# Fitting a minibinder to a Methylobacterium cupin

The surface this binder covers is a patch of strands and loops on a cupin domain-containing protein from Methylobacterium, where nonpolar side chains lie beside polar and charged ones. All structures and outcomes here are computed, with each effect judged from a predicted interface rather than measured.

Target: MNVLDHARQDVEAWREGVDTRMRVSALTNAHQLCIFEQFCAPGLGAPVHIHAVEEVLEVMEGQAEITLGDESRVVTADQSVVIPAGMRHGFRNIGTGILKVRATLAAAIFEASYDGRGEVSRRYTPP

Starting binder, 78 residues: GKEEVIKAVEDFVEYFEENGTVTREQVDEKIAELEELAKDSPYMKAAVARAKALAGKTDDANLIMLFLRAAGDAVKYH

Structure prediction before any mutation:
């Protein structure tokens, strides 16, 4: 049994005002999913992007505006959105404190394609 | 088998990275190859089927490669 102590995992600067902790991934012996958290300063979050796999995006603390396709909704603590594979989505902190979200992807590694850039972010692959 | 699916995906992604473009015909042919290589494994069939469905919804080659890489990853890390 491989027990992960998340309190010992580092928080990484991901982009301006957004820090990330990868909690579970292929690097920690997951085979089919990864789970990460993001801590977002007011007004910041994730620009519009796509994953090849389904995502559950949960708001743990604060208030987010979550965009899925052409729809935007305010999502608050203890609420989740299921994001279908291949659908454009993003979010931003619309509160005054730190927004904390937890994301689960149906893949053991992180990969995202960002809208309008042709840019792919691919992370947490084993060597 | 597993190794053949992984290699076929990786080779096609490398081809795209080197050439900067792919045609719909090339994508369709690669997916058919992956379907044949995956035919005896329900898990690999499901991974290829998802990539096929998503790739059929776009002409953006970067997104197509994203979807094909995800199928390869699903097989590789299984």
């Amino acid at each position: 049994m491989n027990v992960l102590d998340h309190a010992r995992q580092d928080v990484e600067a991901w982009r301006e005002g957004v820090d990330t902790r990868m909690r579970v991934s292929a690097l920690t012996n997951a085979h089919q999913l990864c789970i990460f958290e993001q801590f977002c300063a007011p007004g910041l979050g994730a620009p519009v992007h796509i994953h090849a796999v389904e995502e559950v995006l949960e708001v743990m603390e604060g208030q987010a505006e979550i965009t899925l396709g052409d729809e935007s909704r305010v999502v608050t603590a203890d609420q989740s959105v299921v994001i279908p594979a291949g659908m454009r989505h993003g979010f931003r902190n619309i509160g005054t404190g730190i927004l904390k979200v937890r994301a689960t992807l149906a893949a053991a590694i992180f990969e995202a394609s960002y809208d309008g850039r042709g840019e792919v972010s691919r992370r947490y692959t084993p060597p | 088998g597993k190794e053949e699916v992984i290699k076929a995906v990786e080779d096609f992604v490398e081809y795209f990275e080197e050439n900067g473009t792919v045609t719909r015909e090339q994508v369709d042919e690669k997916i058919a190859e992956l379907e044949e290589l995956a035919k005896d494994s329900p898990y690999m069939k499901a991974a290829v089927a998802r990539a096929k469905a998503l790739a059929g919804k776009t002409d953006d080659a970067n997104l197509i490669m994203l979807f094909l890489r995800a199928a390869g990853d699903a097989v590789k890390y299984h």

The binder leans mainly on its helix 4. Its L63, L66 and F67 lie around target I50 and A52, its R69 and D73 form salt bridges with target E111 and R122 respectively, and its Y77 meets target H31, I109 and P126. Each design is built on the incumbent, the best so far, and its substitutions carry forward only if it ranks higher.

## L54V+L66N

What is the expected effect of L54V+L66N? Binding is expected to fall sharply. Binder L54, on helix 3, rests on target A85, while L66 covers target I50, A52, E111 and S113. Both substitutions remove nonpolar surface, but no reliable pose emerges to show which matters.

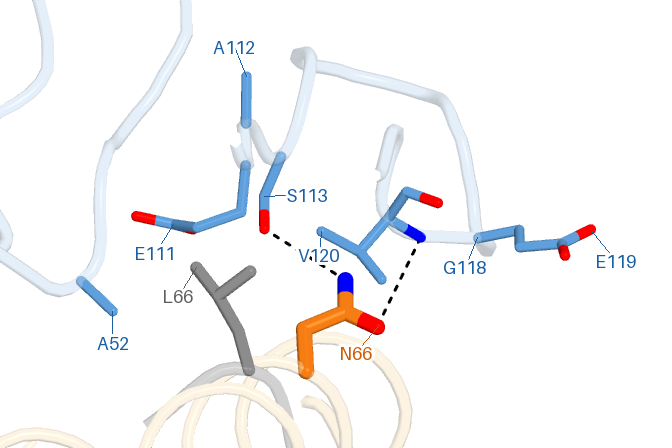
L66N near target A52, E111 and S113, with the old side chain gray, the new one orange and target residues blue. Only one of the repeated predictions is pictured each time, with dashes for its possible hydrogen bonds; some don't hold up in repeat predictions, and the text doesn't count them.

## R69D+A70S+D73M

Should R69D+A70S+D73M be avoided? Yes, predicted binding drops steeply. Binder D69 pairs with target R122, but puts a negative charge beside target E111, the arginine's former partner. M73 keeps target I109 and loses its salt bridge, while S70 only grazes the surface. Disrupted charge pairing may contribute.

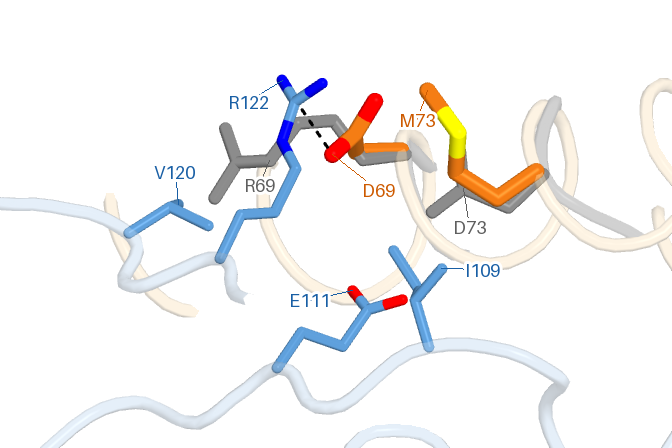
R69D+D73M with target I109, E111 and R122.

## Y77F

Would you regret ordering Y77F? Probably, since modelled binding gets worse. Without the hydroxyl, the ring still lies against target I109 and P126 and adds T125, but the residue's backbone hydrogen bond to target H31 passes to binder H78. Binder R69 also loses its salt bridge.

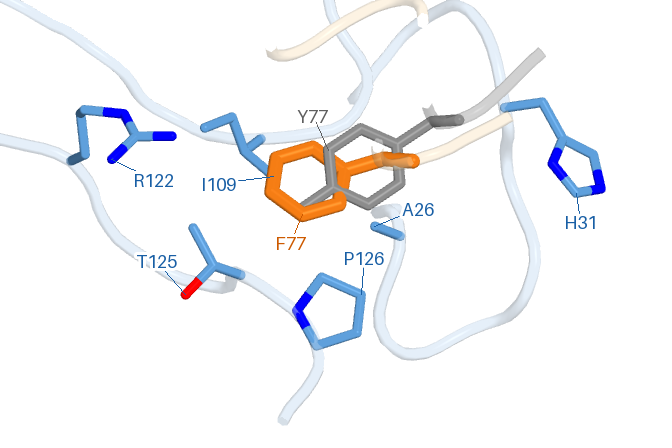
Y77F with target H31, I109, T125 and P126.

## R50H+F67T+Y77Q

Which binds more strongly, R50H+F67T+Y77Q or the incumbent? The incumbent, by a wide predicted margin. Binder R50, on helix 3, hardly reaches the target, but F67 sits on target A52 and G86. Removing its ring along with that of Y77 may be costly, though the design cannot be placed reliably.

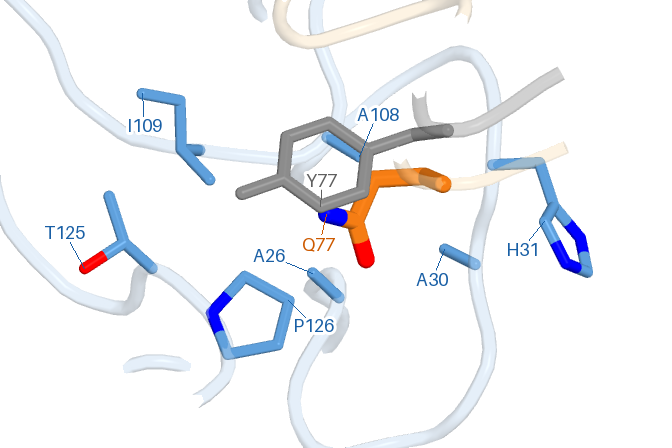
Y77Q with target H31, I109 and P126.

## P42A+L66H

Where does P42A+L66H rank? Above the incumbent in predicted binding, so both substitutions carry forward. Binder H66 gives up leucine's contact with target I50 and A52, lies along the target strand from E111 to S113, and hydrogen-bonds to E111. A ring that both packs and donates a hydrogen bond plausibly suits this polar stretch. Binder position 42, on helix 3, makes no lasting contact either way, but an indirect contribution remains possible.

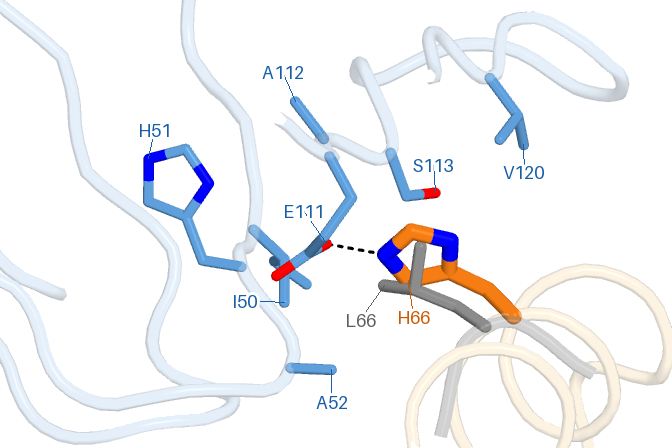
L66H with target E111, A112 and S113.

## R50Q

Is R50Q bad news for binding? No, predicted binding rises, and this design becomes the incumbent. Where arginine only brushes target A52, glutamine's amide hydrogen-bonds to its backbone. Binder H66 also gains contact with target H51 and a hydrogen bond to S113, and binder N62 reaches target G118, suggesting a closer overall fit.

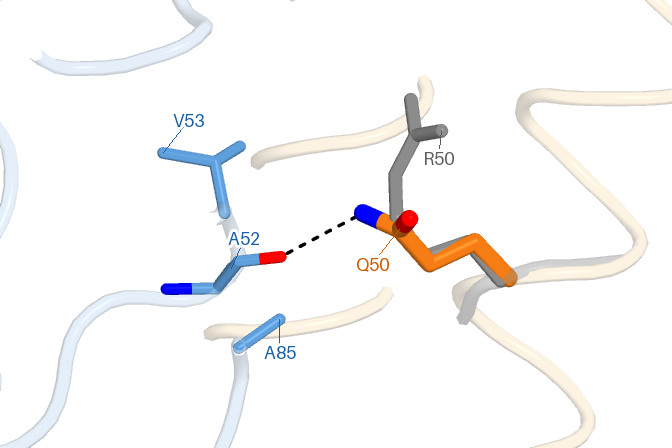
R50Q with target A52, V53 and A85.

## Y77V

What should Y77V do to binding? It is expected to diminish it greatly. Valine keeps the backbone bond to target H31 and contact with P126, but seems too short to reach I109. Binder H66 also loses its hold on target H51 and its bond to S113.

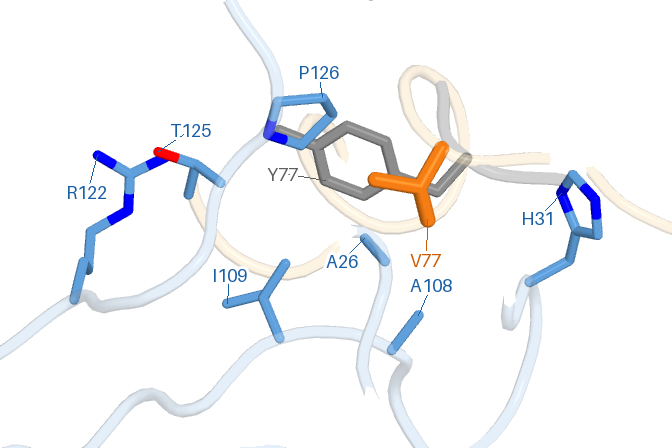
Y77V with target H31, I109 and P126.

## L63N+F67Y+Y77M

Is L63N+F67Y+Y77M one to avoid? Yes, computed binding is far weaker. Binder N63 stays on target I50 and adds a hydrogen bond to S113, while binder H66 loses its own bond to that serine. Y67 preserves phenylalanine's contacts, but M77 lets go of target P126. A new hydrogen bond need not mean a net gain.

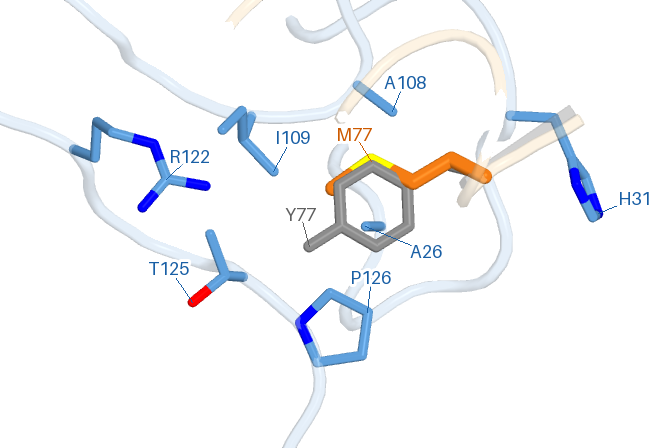
Y77M with target H31, I109 and P126.

## N62Q+H66N+R69Y

Would ordering N62Q+H66N+R69Y bring regret? Probably, as predicted binding gets much worse. The substitutions replace the binder's strand-hugging histidine and the side chains touching target G118 and R122. With no dependable pose, the cause stays open.

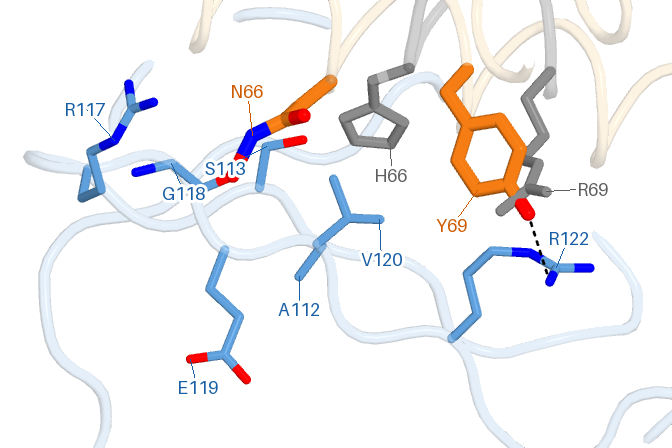
H66N+R69Y with target S113, V120 and R122.

## Q50R+H66L

Which is stronger, Q50R+H66L or the incumbent? The incumbent is predicted to bind more strongly. Restoring these starting residues removes the hydrogen bonds to target A52, E111 and S113. The salt bridge from binder R69 to target E111 returns, but apparently does not compensate.

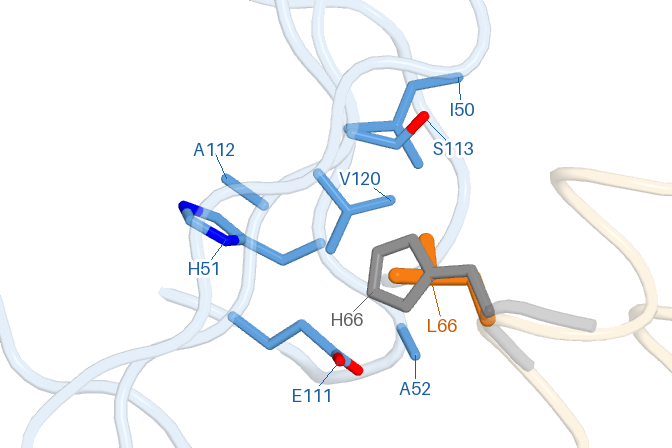
H66L with target A52, E111 and S113.

## H66V+A70V

How does H66V+A70V rank? Far below the incumbent in modelled binding. Binder V66 touches target E111 and V120 but cannot make histidine's hydrogen bonds. The bulkier V70 presses on target A52 and E111, while binder L63 and F67 lose target I50, perhaps because the helix sits less snugly.

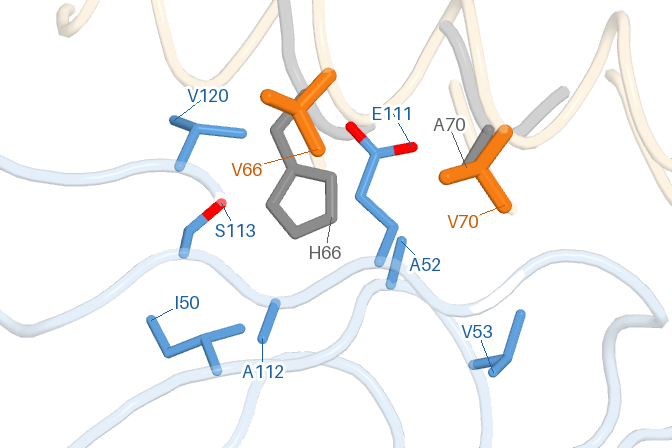
H66V+A70V with target A52, E111 and V120.

## R69N+Y77F

Frankly, is R69N+Y77F bad news? Yes, predicted binding suffers badly. The binder loses the arginine lying against target R122 and the hydroxyl of Y77, and no trustworthy pose results. Y77F is unfavorable alone in an earlier design, but the share due to R69N is unknown.

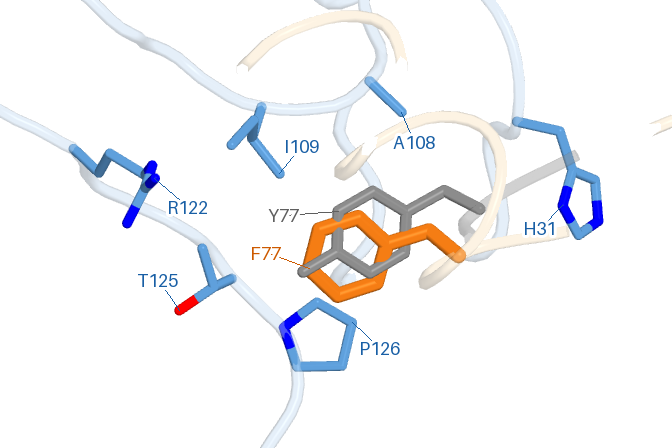
Y77F with target H31, I109 and R122.

## Y77W

What effect is expected from Y77W? A large loss of predicted binding. Tryptophan retains target H31 and P126 yet misses I109, and binder H66 loses its bond to target S113. The site seems to need a particular shape more than aromatic bulk.

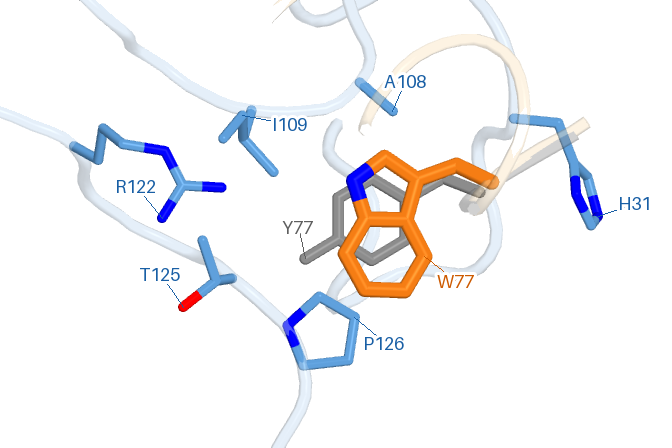
Y77W with target H31, I109 and P126.

## F67W+Y77S

Should you steer clear of F67W+Y77S? Yes, modelled binding drops heavily. The binder's ring over target I50, A52 and G86 grows, while its ring against target I109 and P126 disappears. Either could spoil the fit, and the pose is too uncertain to tell.

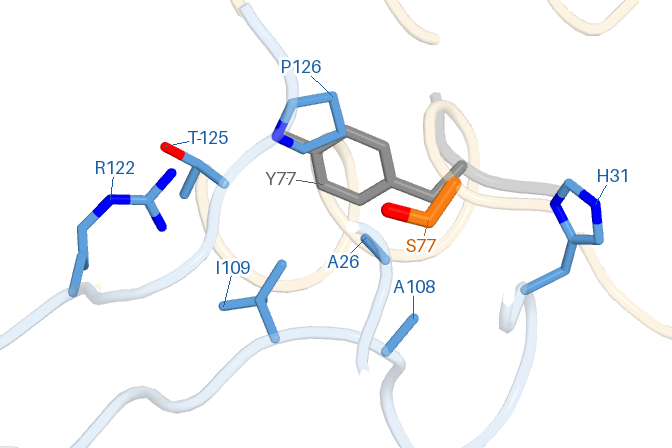
Y77S with target H31, I109 and P126.

## F67Q+A70V

Is F67Q+A70V an order you would regret? Probably, because computed binding is much worse. The pose shifts, with binder Q67 hydrogen-bonding to the backbone of target A52 and binder V70 meeting target V53 and A107. Helix 3 loses ground: Q50 gives up its bond to target A52, and L54 leaves target A52 and A85.

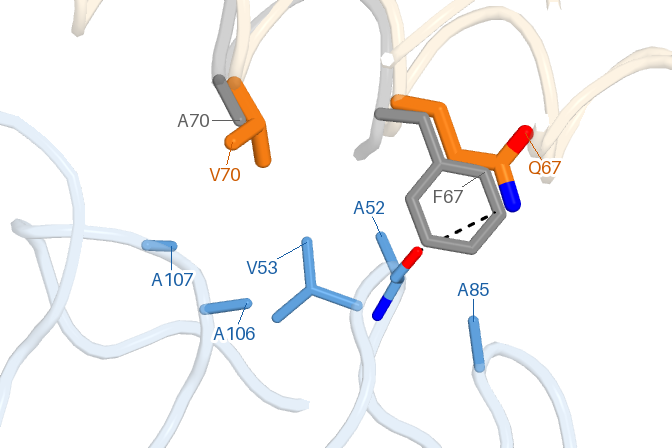
F67Q+A70V with target A52, V53 and A107, the old binder laid onto the new pose.

## Q50M+N62D+H78F

Between Q50M+N62D+H78F and the incumbent, which binds more tightly? The incumbent is predicted to be far stronger. The binder loses the amide that bonds to target A52, gains a negative charge where it meets target G118, and replaces its terminal histidine on target Q32. No reliable pose is available to separate these effects.

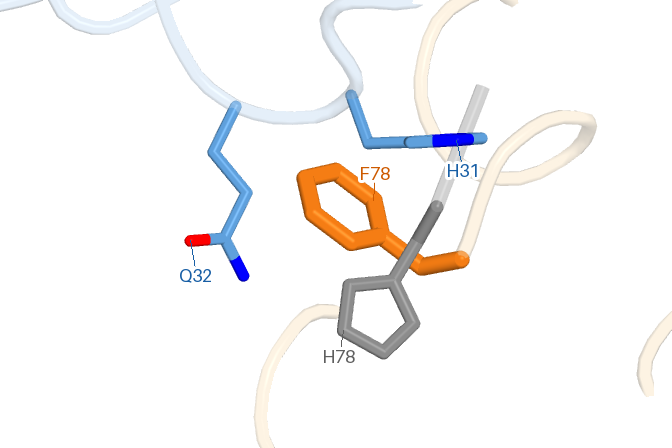
H78F with target H31 and Q32, the variant laid onto the earlier design's pose.

## E17K+A47K+N62H

Where should E17K+A47K+N62H be ranked? Above the incumbent in predicted binding, so all three carry forward. Binder H62 touches target G118 just as asparagine does. K17, on helix 1, grazes target E119, and K47, on helix 3, has no lasting contact. Added positive charge might suit the acidic target E119, but the contacts do not explain the gain.

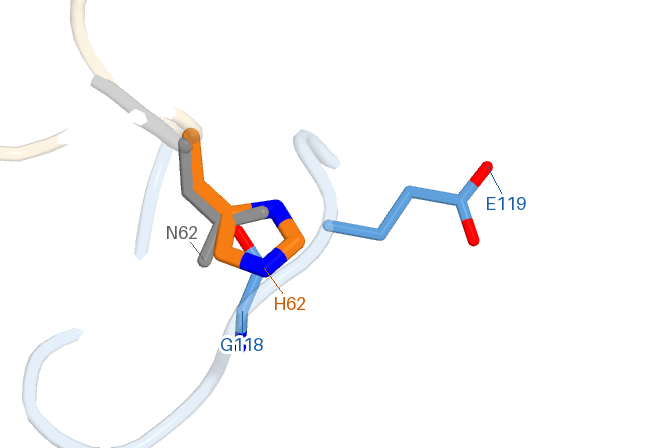
N62H with target G118 and E119.

## Y77P

Does Y77P spell trouble? Yes, modelled binding suffers severely. Proline keeps none of tyrosine's contacts, and binder H78 loses its backbone bond to target H31. Lacking a backbone NH, proline may distort the end of helix 4.

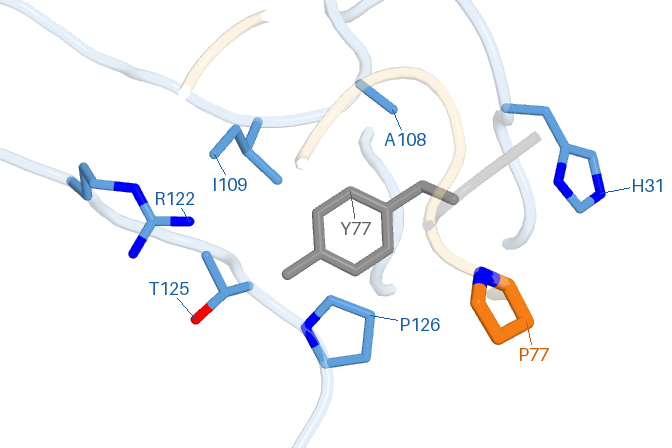
Y77P with target H31, I109 and P126.

## V13I+H62N+H66L

What is V13I+H62N+H66L expected to do? It is expected to weaken binding greatly. Binder position 13, on helix 1, stays off the target, and N62 only skims target G118. L66 returns to target I50 and A52 but forfeits the hydrogen bonds to E111 and S113, a plausible part of the loss.

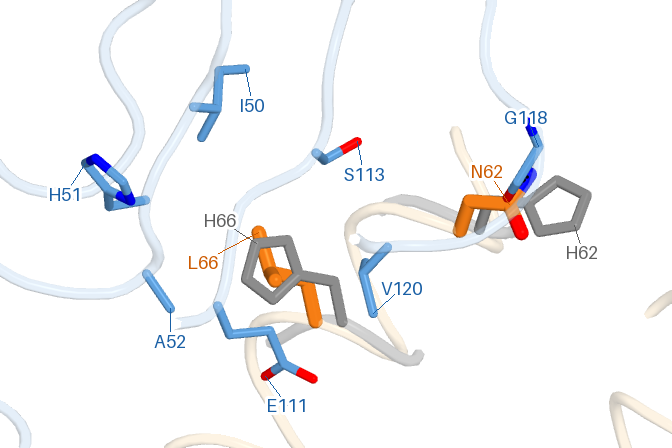
H62N+H66L with target E111, S113 and G118.

## What this target wants

The best design carries E17K+P42A+A47K+R50Q+N62H+L66H. Its interface is confidently modelled, and its predicted binding is far better than that of the start.

Final binder: GKEEVIKAVEDFVEYFKENGTVTREQVDEKIAELEELAKDSAYMKAKVAQAKALAGKTDDAHLIMHFLRAAGDAVKYH

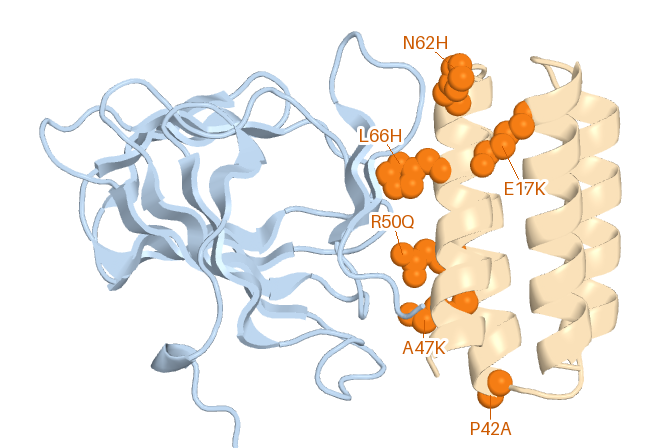
The final complex, with the target pale blue, the binder pale orange and side chains that differ from the start as orange spheres.

The predictions favor an interface carried by binder helix 4 and supported by helix 3. The clearest preferences, each tested alone, are glutamine at binder position 50, bonding to the backbone of target A52, and tyrosine at 77, spanning target H31, I109 and P126. Histidine at 66, bonding to target E111 and S113, also appears favored, though it only changes alongside other positions.

Around these, the favored design keeps nonpolar L54, L63 and F67 over target I50, A52 and A85, a small alanine at binder position 70, D73 paired with target R122, and H78 against target H31 and Q32. The evidence for these comes from contacts and combined substitutions, so it is less direct. The predictions argue against replacing binder Y77, even with another aromatic residue, and against combinations that strip hydrogen bonding from positions 50 and 66, enlarge position 70, or make the nonpolar patch polar.